Tuning a nanobody interface against dephospho-CoA kinase

The target is dephospho-CoA kinase from Clostridia, or possibly one domain of it: MLKIGLTGGIGSGKSTISEMLSKRGFDIIDADIVAREVLNKYPEIICEIKKNFGETFVDENNKLKRRELGNFIFAVQEKRKKYEEIIMPFIVKDIFYRINQLDEKGKEVCIIDAATLIENNLHKYMDVNILVWVDSLTQFERIKNRDKLPHSEILNRINSQMSLEEKIKFADYTIDNSKSLKDTEEELNITLREIGRNFRGVKCLSNLGTN

The starting binder is a 126-residue nanobody: EVQLVESGGGVVQPGGSLRLSCAASGFTFSEYRMYWYRQAAGIERELIASIFDEDNIYYVDSVKGRFTISRDNSENTMYLQMNSLRAEDTGLYYCAKIDTNPESRRKYPGRMHLVWGQGTLVTVSS

Here is the predicted structure of the unmutated complex.
Amino acid sequence: MLKIGLTGGIGSGKSTISEMLSKRGFDIIDADIVAREVLNKYPEIICEIKKNFGETFVDENNKLKRRELGNFIFAVQEKRKKYEEIIMPFIVKDIFYRINQLDEKGKEVCIIDAATLIENNLHKYMDVNILVWVDSLTQFERIKNRDKLPHSEILNRINSQMSLEEKIKFADYTIDNSKSLKDTEEELNITLREIGRNFRGVKCLSNLGTN
Amino acid sequence: EVQLVESGGGVVQPGGSLRLSCAASGFTFSEYRMYWYRQAAGIERELIASIFDEDNIYYVDSVKGRFTISRDNSENTMYLQMNSLRAEDTGLYYCAKIDTNPESRRKYPGRMHLVWGQGTLVTVSS
């Protein structure tokens, strides 16, 4: 099973590429969905929360007090990092469980769609990583049009995250989503052909670059 | 400056073994997936194996079970153990890593941009 990581940044339009891949019949594992679902799948997470943050965040029915835990964890970077360290092994376990189910069905490729692919070290588990990139002006304008925020607040949001320039260092392929949807789809086609040329024996990709 | 230097190539009989090395410098070795490519005469370079760590390895079907990729992050070195060599394994063997130059990647999107070593020649004589 070939594992393709798909990531981007604020305003890059990663969902556009993810939708294009889904329409082409690629199986997509959305890591943000997985992260929410593992809390209900793995009772060991409750035990780890108790060990590391105390019992105050677990109710009488052994369920997480999600609002209280969220307020506590995401107020302090150290607590966020510790929470991520607890949950990431279960996210990885569940992603590979889903990969194995796809592999048993004869699927050859899956897309791991993760906004924090690099920040949470998920990229290390991928055979190939794709960054959806956007130029600085287009990034700013897309956030401005979406959120209707002052110029300085838009810049603060962009600058609070790992920059796209930093993310490039961890990506095997880049798709420029600054231009038209047609241009973006052509770059996706080129990327898939290049992946098929490099990872020979993946039959669903092998015909993309033959013409 | 990124430098990749392959060694360990040579002449070997069919069924023989060779161990290739790639010495890397100019970047944080442990942070990057490393690649082995080979090139037979008149053919495009072919990806044959890649490694991030011992749990994240890729092999092309033609070398599975015969070749073993490994790395030593303390020595900044990647290896390719090649066993049961065949005549069709003859060629230049290159190590590679992604090119992290942002200008190159923006100019040519949708392509995999690699930094290459000079290659080491493997000849399997029939």

The site spans helices, loops and an exposed strand. The nanobody's CDR1 and CDR2 meet target Lys124 to Met126 and Asp172, while its framework covers target Asn198 and Phe199. CDR3 follows the target from Glu165 to Thr174 and also reaches Trp133. Numbering is sequential along each chain.

All structures and effects here are predictions, with no binding measurements behind them. Each candidate is built from and compared with the reference, the best design so far.

1. The first candidate combines Y58F and T100W. Binder Tyr58 in CDR2 rests on target Phe199, and Thr100 in CDR3 on target Lys169. The pair is expected to reduce affinity. The new rings keep those partners and add target Leu2 and Ile168, respectively, and binder Glu46 gains a salt bridge to target Arg200. However, binder Ile98 leaves target Phe170 and binder Arg105 loses its hydrogen bond to the target Asp172 backbone, which may outweigh the gains.

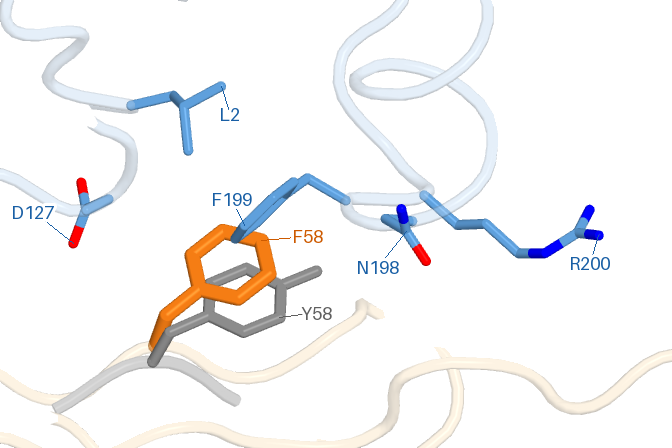
Y58F near target Leu2 and Phe199, with the old side chain gray, the new one orange and target residues blue. Dashes in these pictures mark polar contacts in a single prediction; the text counts only contacts that most of the models share.

2. G110L adds a side chain to a CDR3 glycine that makes a backbone-to-backbone hydrogen bond with target Thr174. This is expected to reduce affinity sharply. No reliable bound arrangement emerges; plausibly, the backbones approach too closely to leave room for leucine.

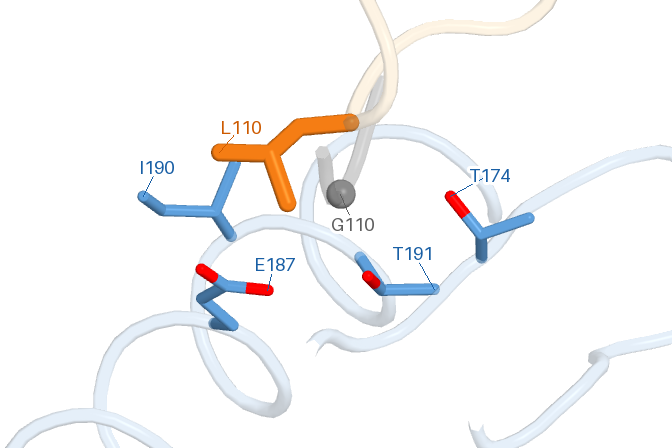
G110L beside target Thr174, Glu187, Ile190 and Thr191.

3. I98W and P102F put two aromatics into CDR3, where Ile98 contacts target Phe170 and Pro102 only grazes target Glu165 and Ile168. A large reduction in affinity is expected. The complex cannot be modelled with confidence, and although crowding is possible, neither ring can be singled out.

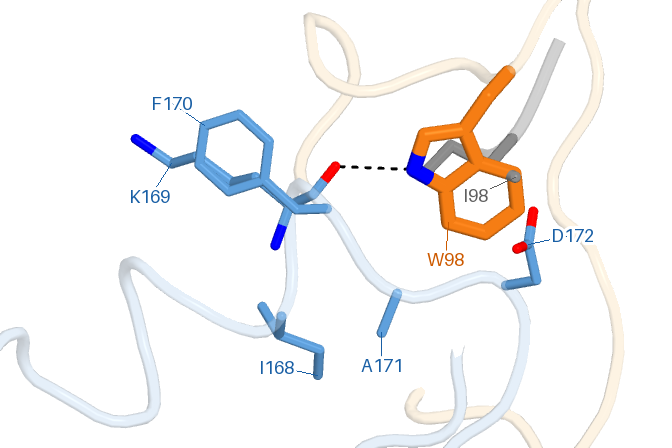
I98W with target residues Ile168 to Asp172.

4. N56M comes with I98Y. In CDR2, Asn56 hydrogen-bonds to the backbone of target Lys124 and leans on Tyr125, while binder Ile98 meets target Phe170. Together they are expected to reduce affinity greatly. The binder's placement is uncertain, so a lost hydrogen bond and excess bulk are only possible explanations.

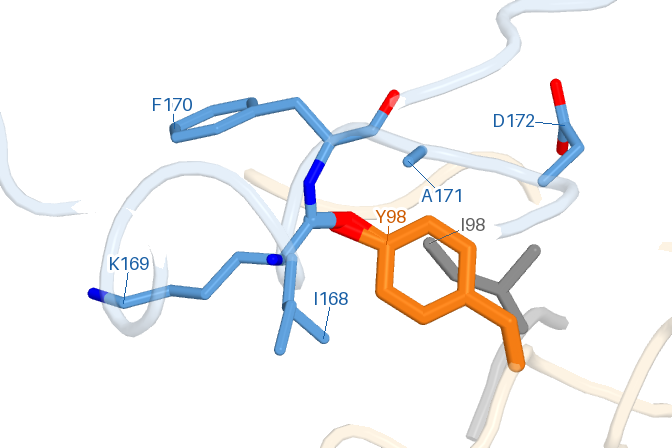
I98Y near target Phe170, Ala171 and Asp172.

5. T100F alone replaces the small CDR3 threonine lying against target Lys169. It is expected to reduce affinity severely, and yields no dependable structure. An aromatic ring may fit poorly here, but size alone cannot be the reason, since the candidate with the larger tryptophan suffers less.

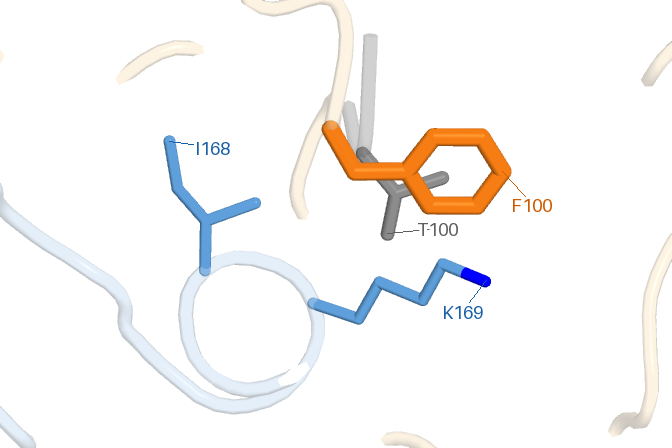
T100F beside target Ile168 and Lys169.

6. R105W changes a CDR3 arginine that touches target Ile168 and hydrogen-bonds to Thr174 and the backbones of Ala171 and Asp172. Reduced affinity is expected. Tryptophan covers target Trp133, Leu164, Ile168 and Thr174, and binder Glu31 gains a salt bridge to target Lys169, though binder Ile98 loses target Phe170. The wider packing apparently cannot replace arginine's hydrogen bonds.

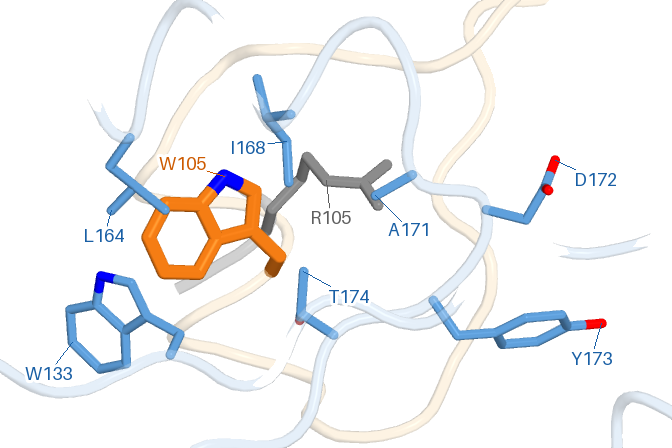
R105W among target Trp133, Leu164, Ile168 and Thr174.

7. R105L puts an aliphatic side chain in place of the same hydrogen-bonding arginine. The change is expected to reduce affinity. Leucine keeps only the contact with target Ile168, and no other contacts shift, which supports the inference that this position needs arginine's polar tip.

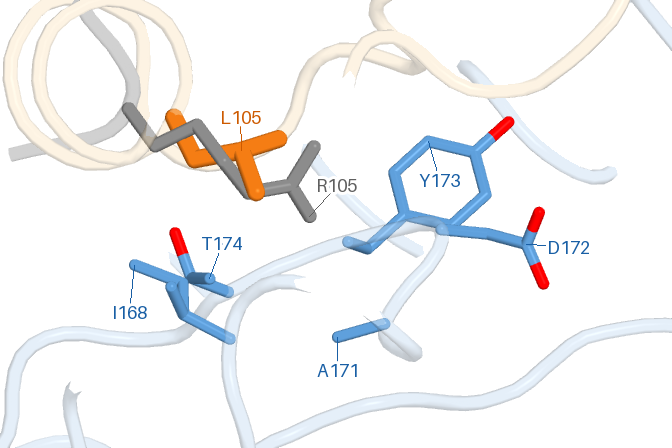
R105L near target Ile168, Ala171, Asp172 and Thr174.

8. In CDR3, I98V shortens the residue on target Phe170, and M112I swaps the methionine lying across target Asp172 and Tyr173. The expected result is a steep reduction in affinity. There is no trustworthy model of the complex to explain why such modest changes cost so much.

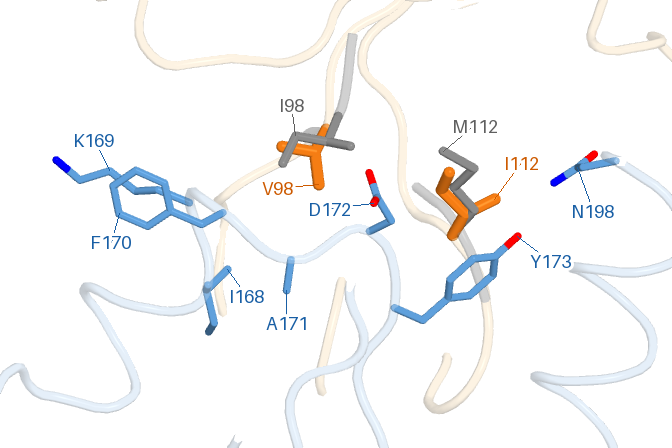
M112I and I98V with target Phe170, Asp172 and Tyr173.

9. I98L and R105T alter the binder's contact with target Phe170 and its hydrogen bonds to target Ala171, Asp172 and Thr174. This combination is expected to reduce affinity. Leu98 settles against target Ala171 and Asp172, while Thr105 merely touches target Thr174. Losing the arginine's bonds is again a plausible cause, though the leucine may contribute.

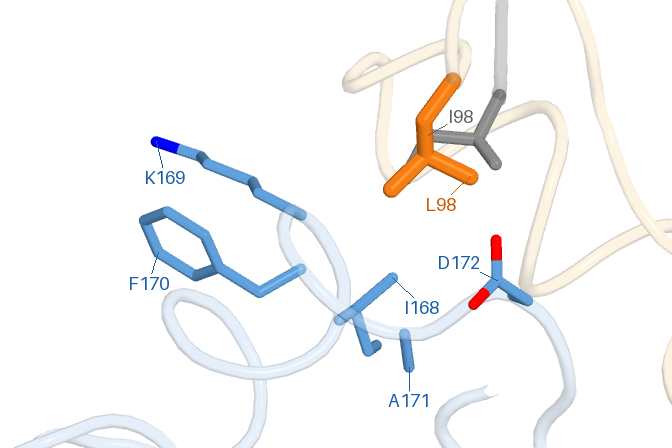
I98L beside target Phe170, Ala171 and Asp172.

10. D53W changes a CDR2 aspartate with no lasting target contact, and M112L changes the methionine on target Asp172 and Tyr173. The pair is expected to enhance affinity, and both enter the reference. Trp53 lies against target Lys124 and Tyr125, while Leu112 keeps methionine's partners. Binder Arg33 also gains target Asp127, and binder Phe52 gains target His123. Burying new surface under a broad ring is a likely benefit, but neither change is tested alone.

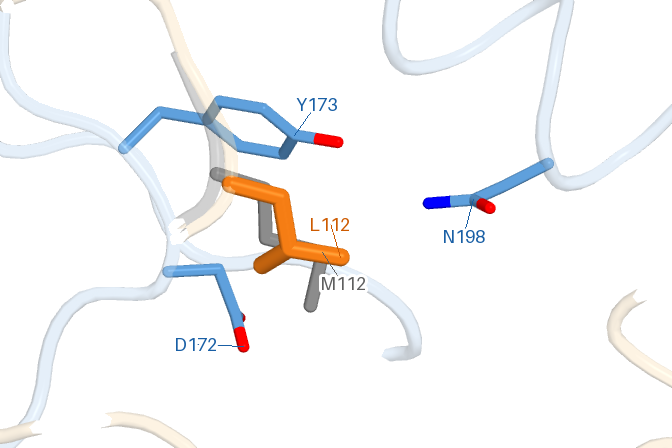
M112L near target Asp172, Tyr173 and Asn198.

11. I98K introduces a positive charge where binder Ile98 now touches target Phe170 and Asp172. A reduction in affinity is expected. Lysine hydrogen-bonds to the backbones of target Ile168 and Ala171, and new salt bridges form elsewhere. Yet binder Arg105 loses its bond to Ala171, and binder Trp53 and Arg106 lose target Tyr125 and Trp133, respectively. The lysine may compete with Arg105 for the same stretch of backbone.

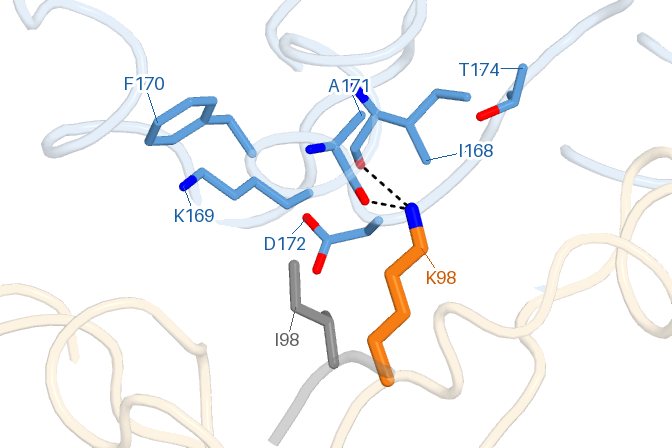
I98K with target Ile168, Ala171 and Asp172.

12. N56I is paired with G110Y. Binder Asn56 now hydrogen-bonds to the target backbone from Lys124 to Met126, and binder Gly110 to that of Thr174. These changes are expected to reduce affinity drastically. No convincing complex results, which fits a need for glycine at 110, although removing asparagine's amide could also matter.

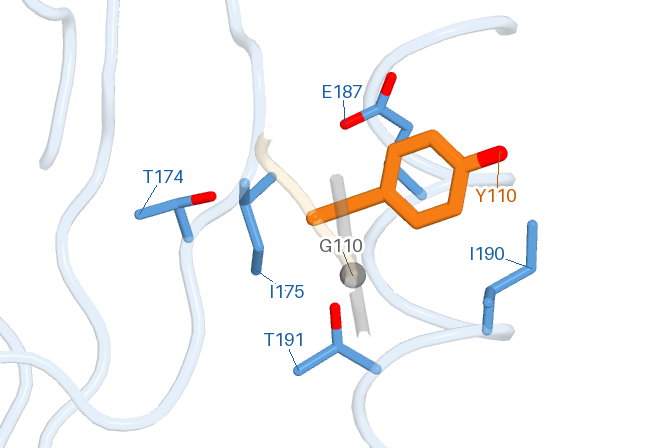
G110Y beside target Thr174, Glu187, Ile190 and Thr191.

13. P102I replaces the CDR3 proline that just brushes target Glu165. It is expected to enhance affinity and is carried forward. Isoleucine nestles against target Glu165 and Ile168, and the binder's Gly110 backbone gains a hydrogen bond to target Thr191, though binder Asn56 stops packing against target Tyr125. The branched side chain probably covers this helix better, and removing proline may let the loop settle.

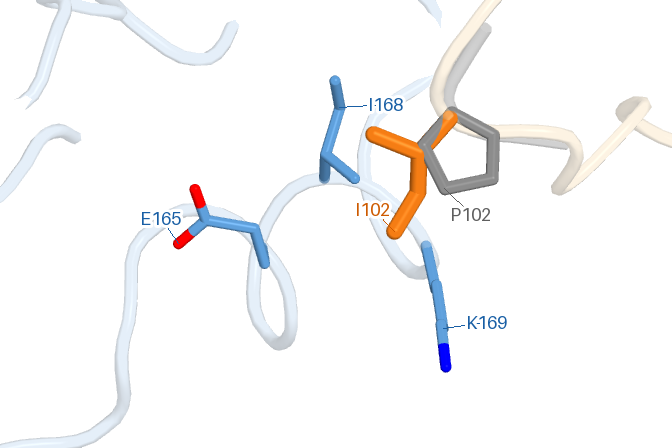
P102I near target Glu165, Ile168 and Lys169.

14. F52Y adds a hydroxyl to the CDR2 ring on target His123 and Lys124, while R106L replaces the CDR3 arginine on target Trp133. Enhanced affinity is expected, making this candidate the reference. Tyr52 adds a hydrogen bond to His123, Leu106 stays on Trp133, and binder Arg105 regains a hydrogen bond to target Thr174. The gain could come from those bonds or from giving the target's tryptophan a nonpolar partner.

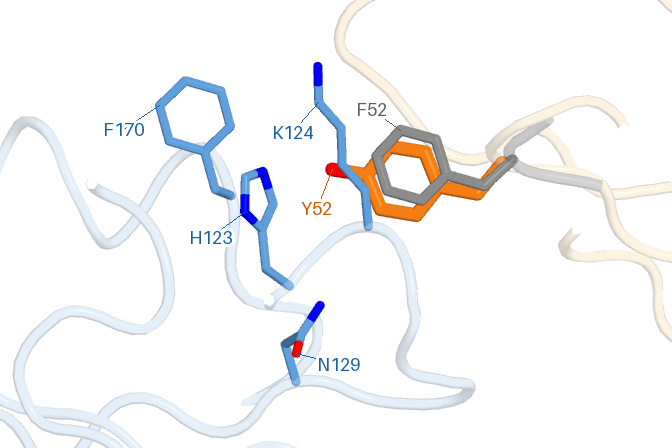
F52Y beside target His123 and Lys124.

15. W53Y shrinks the binder ring on target Lys124 and Tyr125, and L112R puts a charge where leucine meets target Asp172 and Tyr173. Predicted affinity is about the same, so the reference stands. Tyr53 keeps only Lys124, Arg112 keeps only Tyr173, and binder Pro109 leaves target Asp176. The contacts do not explain why these losses are tolerated.

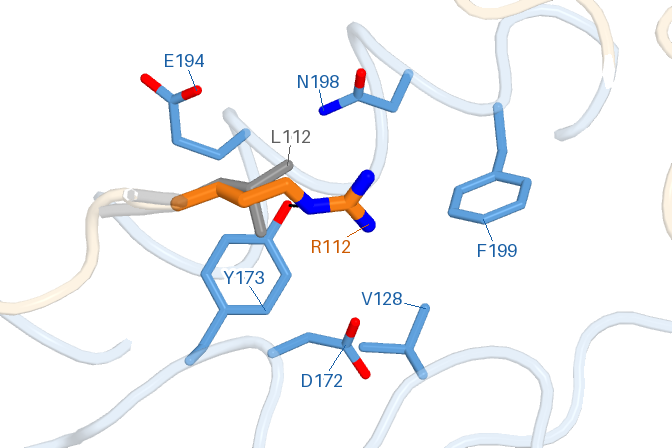
L112R among target Asp172, Tyr173, Glu194 and Asn198.

16. R111L and L112F change neighbours in CDR3, where Arg111 touches target Ile190 and Leu112 touches target Asp172 and Tyr173. They are expected to reduce affinity substantially. Both keep their partners, with Leu111 adding target Glu194 and Phe112 adding target Asn198, but binder Gly110 loses its backbone-to-backbone bond with target Thr191. The new side chains may push the loop out of position.

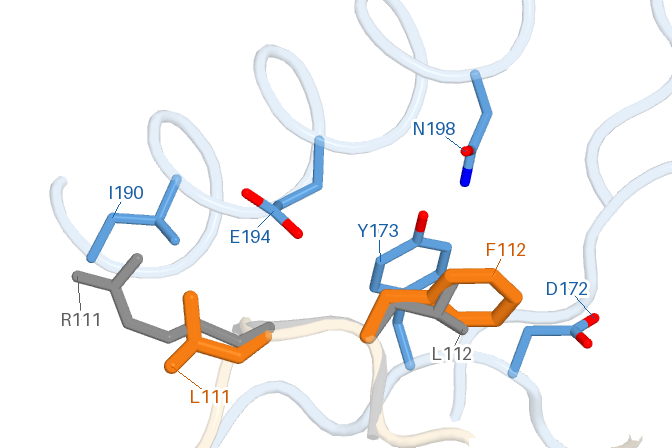
L112F and R111L with target Tyr173, Ile190, Glu194 and Asn198.

17. Y52F removes the binder hydroxyl that hydrogen-bonds to target His123. Affinity is expected to be essentially unchanged, and the reference keeps tyrosine. Phenylalanine still sits against target His123 and Lys124, suggesting that the ring is sufficient and that R106L supplies most of the gain in candidate 14.

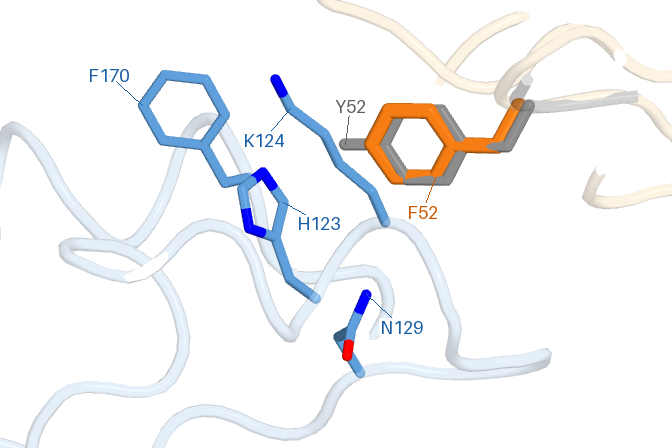
Y52F near target His123 and Lys124.

The best design is candidate 14, whose accumulated changes F52Y, D53W, P102I, R106L and M112L are expected to enhance affinity greatly over the start. Its interface is modelled with confidence, and its sequence is: EVQLVESGGGVVQPGGSLRLSCAASGFTFSEYRMYWYRQAAGIERELIASIYWEDNIYYVDSVKGRFTISRDNSENTMYLQMNSLRAEDTGLYYCAKIDTNIESRLKYPGRLHLVWGQGTLVTVSS

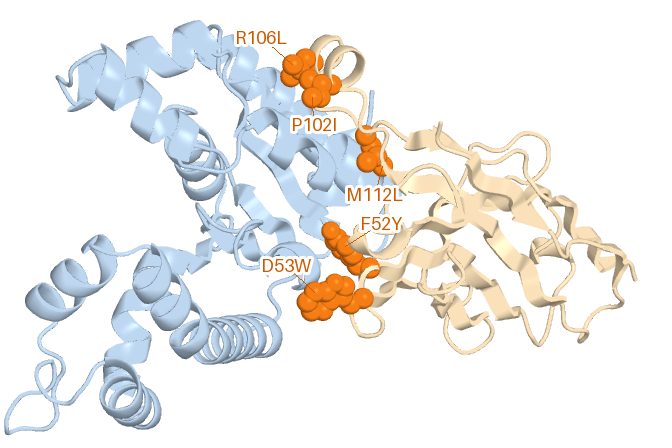
The whole final complex, with the target pale blue, the binder pale orange and side chains that differ from the start as orange spheres.

Against this target, the predictions favor a binder that keeps its hydrogen bonds to the target backbone. That means arginine at 105 to reach the segment around target Ala171, and glycine at 110 to lie close to target Thr174 and Thr191. The best design also retains the polar contacts of binder Arg33, Tyr35, Tyr37 and Asn56, with Leu47 and Tyr58 covering target Phe199.

Around those anchors, the predictions favor aliphatic packing: isoleucine at 102 against target Glu165 and Ile168, and leucine at 106 against target Trp133. Either phenylalanine or tyrosine serves at binder position 52. An aromatic at 53 and leucine at 112 also fare well, though the evidence comes from paired changes.

The predictions argue against replacing binder Arg105 or Gly110, or placing an aromatic at 100. Keeping Ile98 and avoiding R111L with L112F also look prudent, although only lysine is tested alone at 98. Added contacts repeatedly fail to improve predicted affinity when the backbone hydrogen bonds made by Arg105 or Gly110 are lost.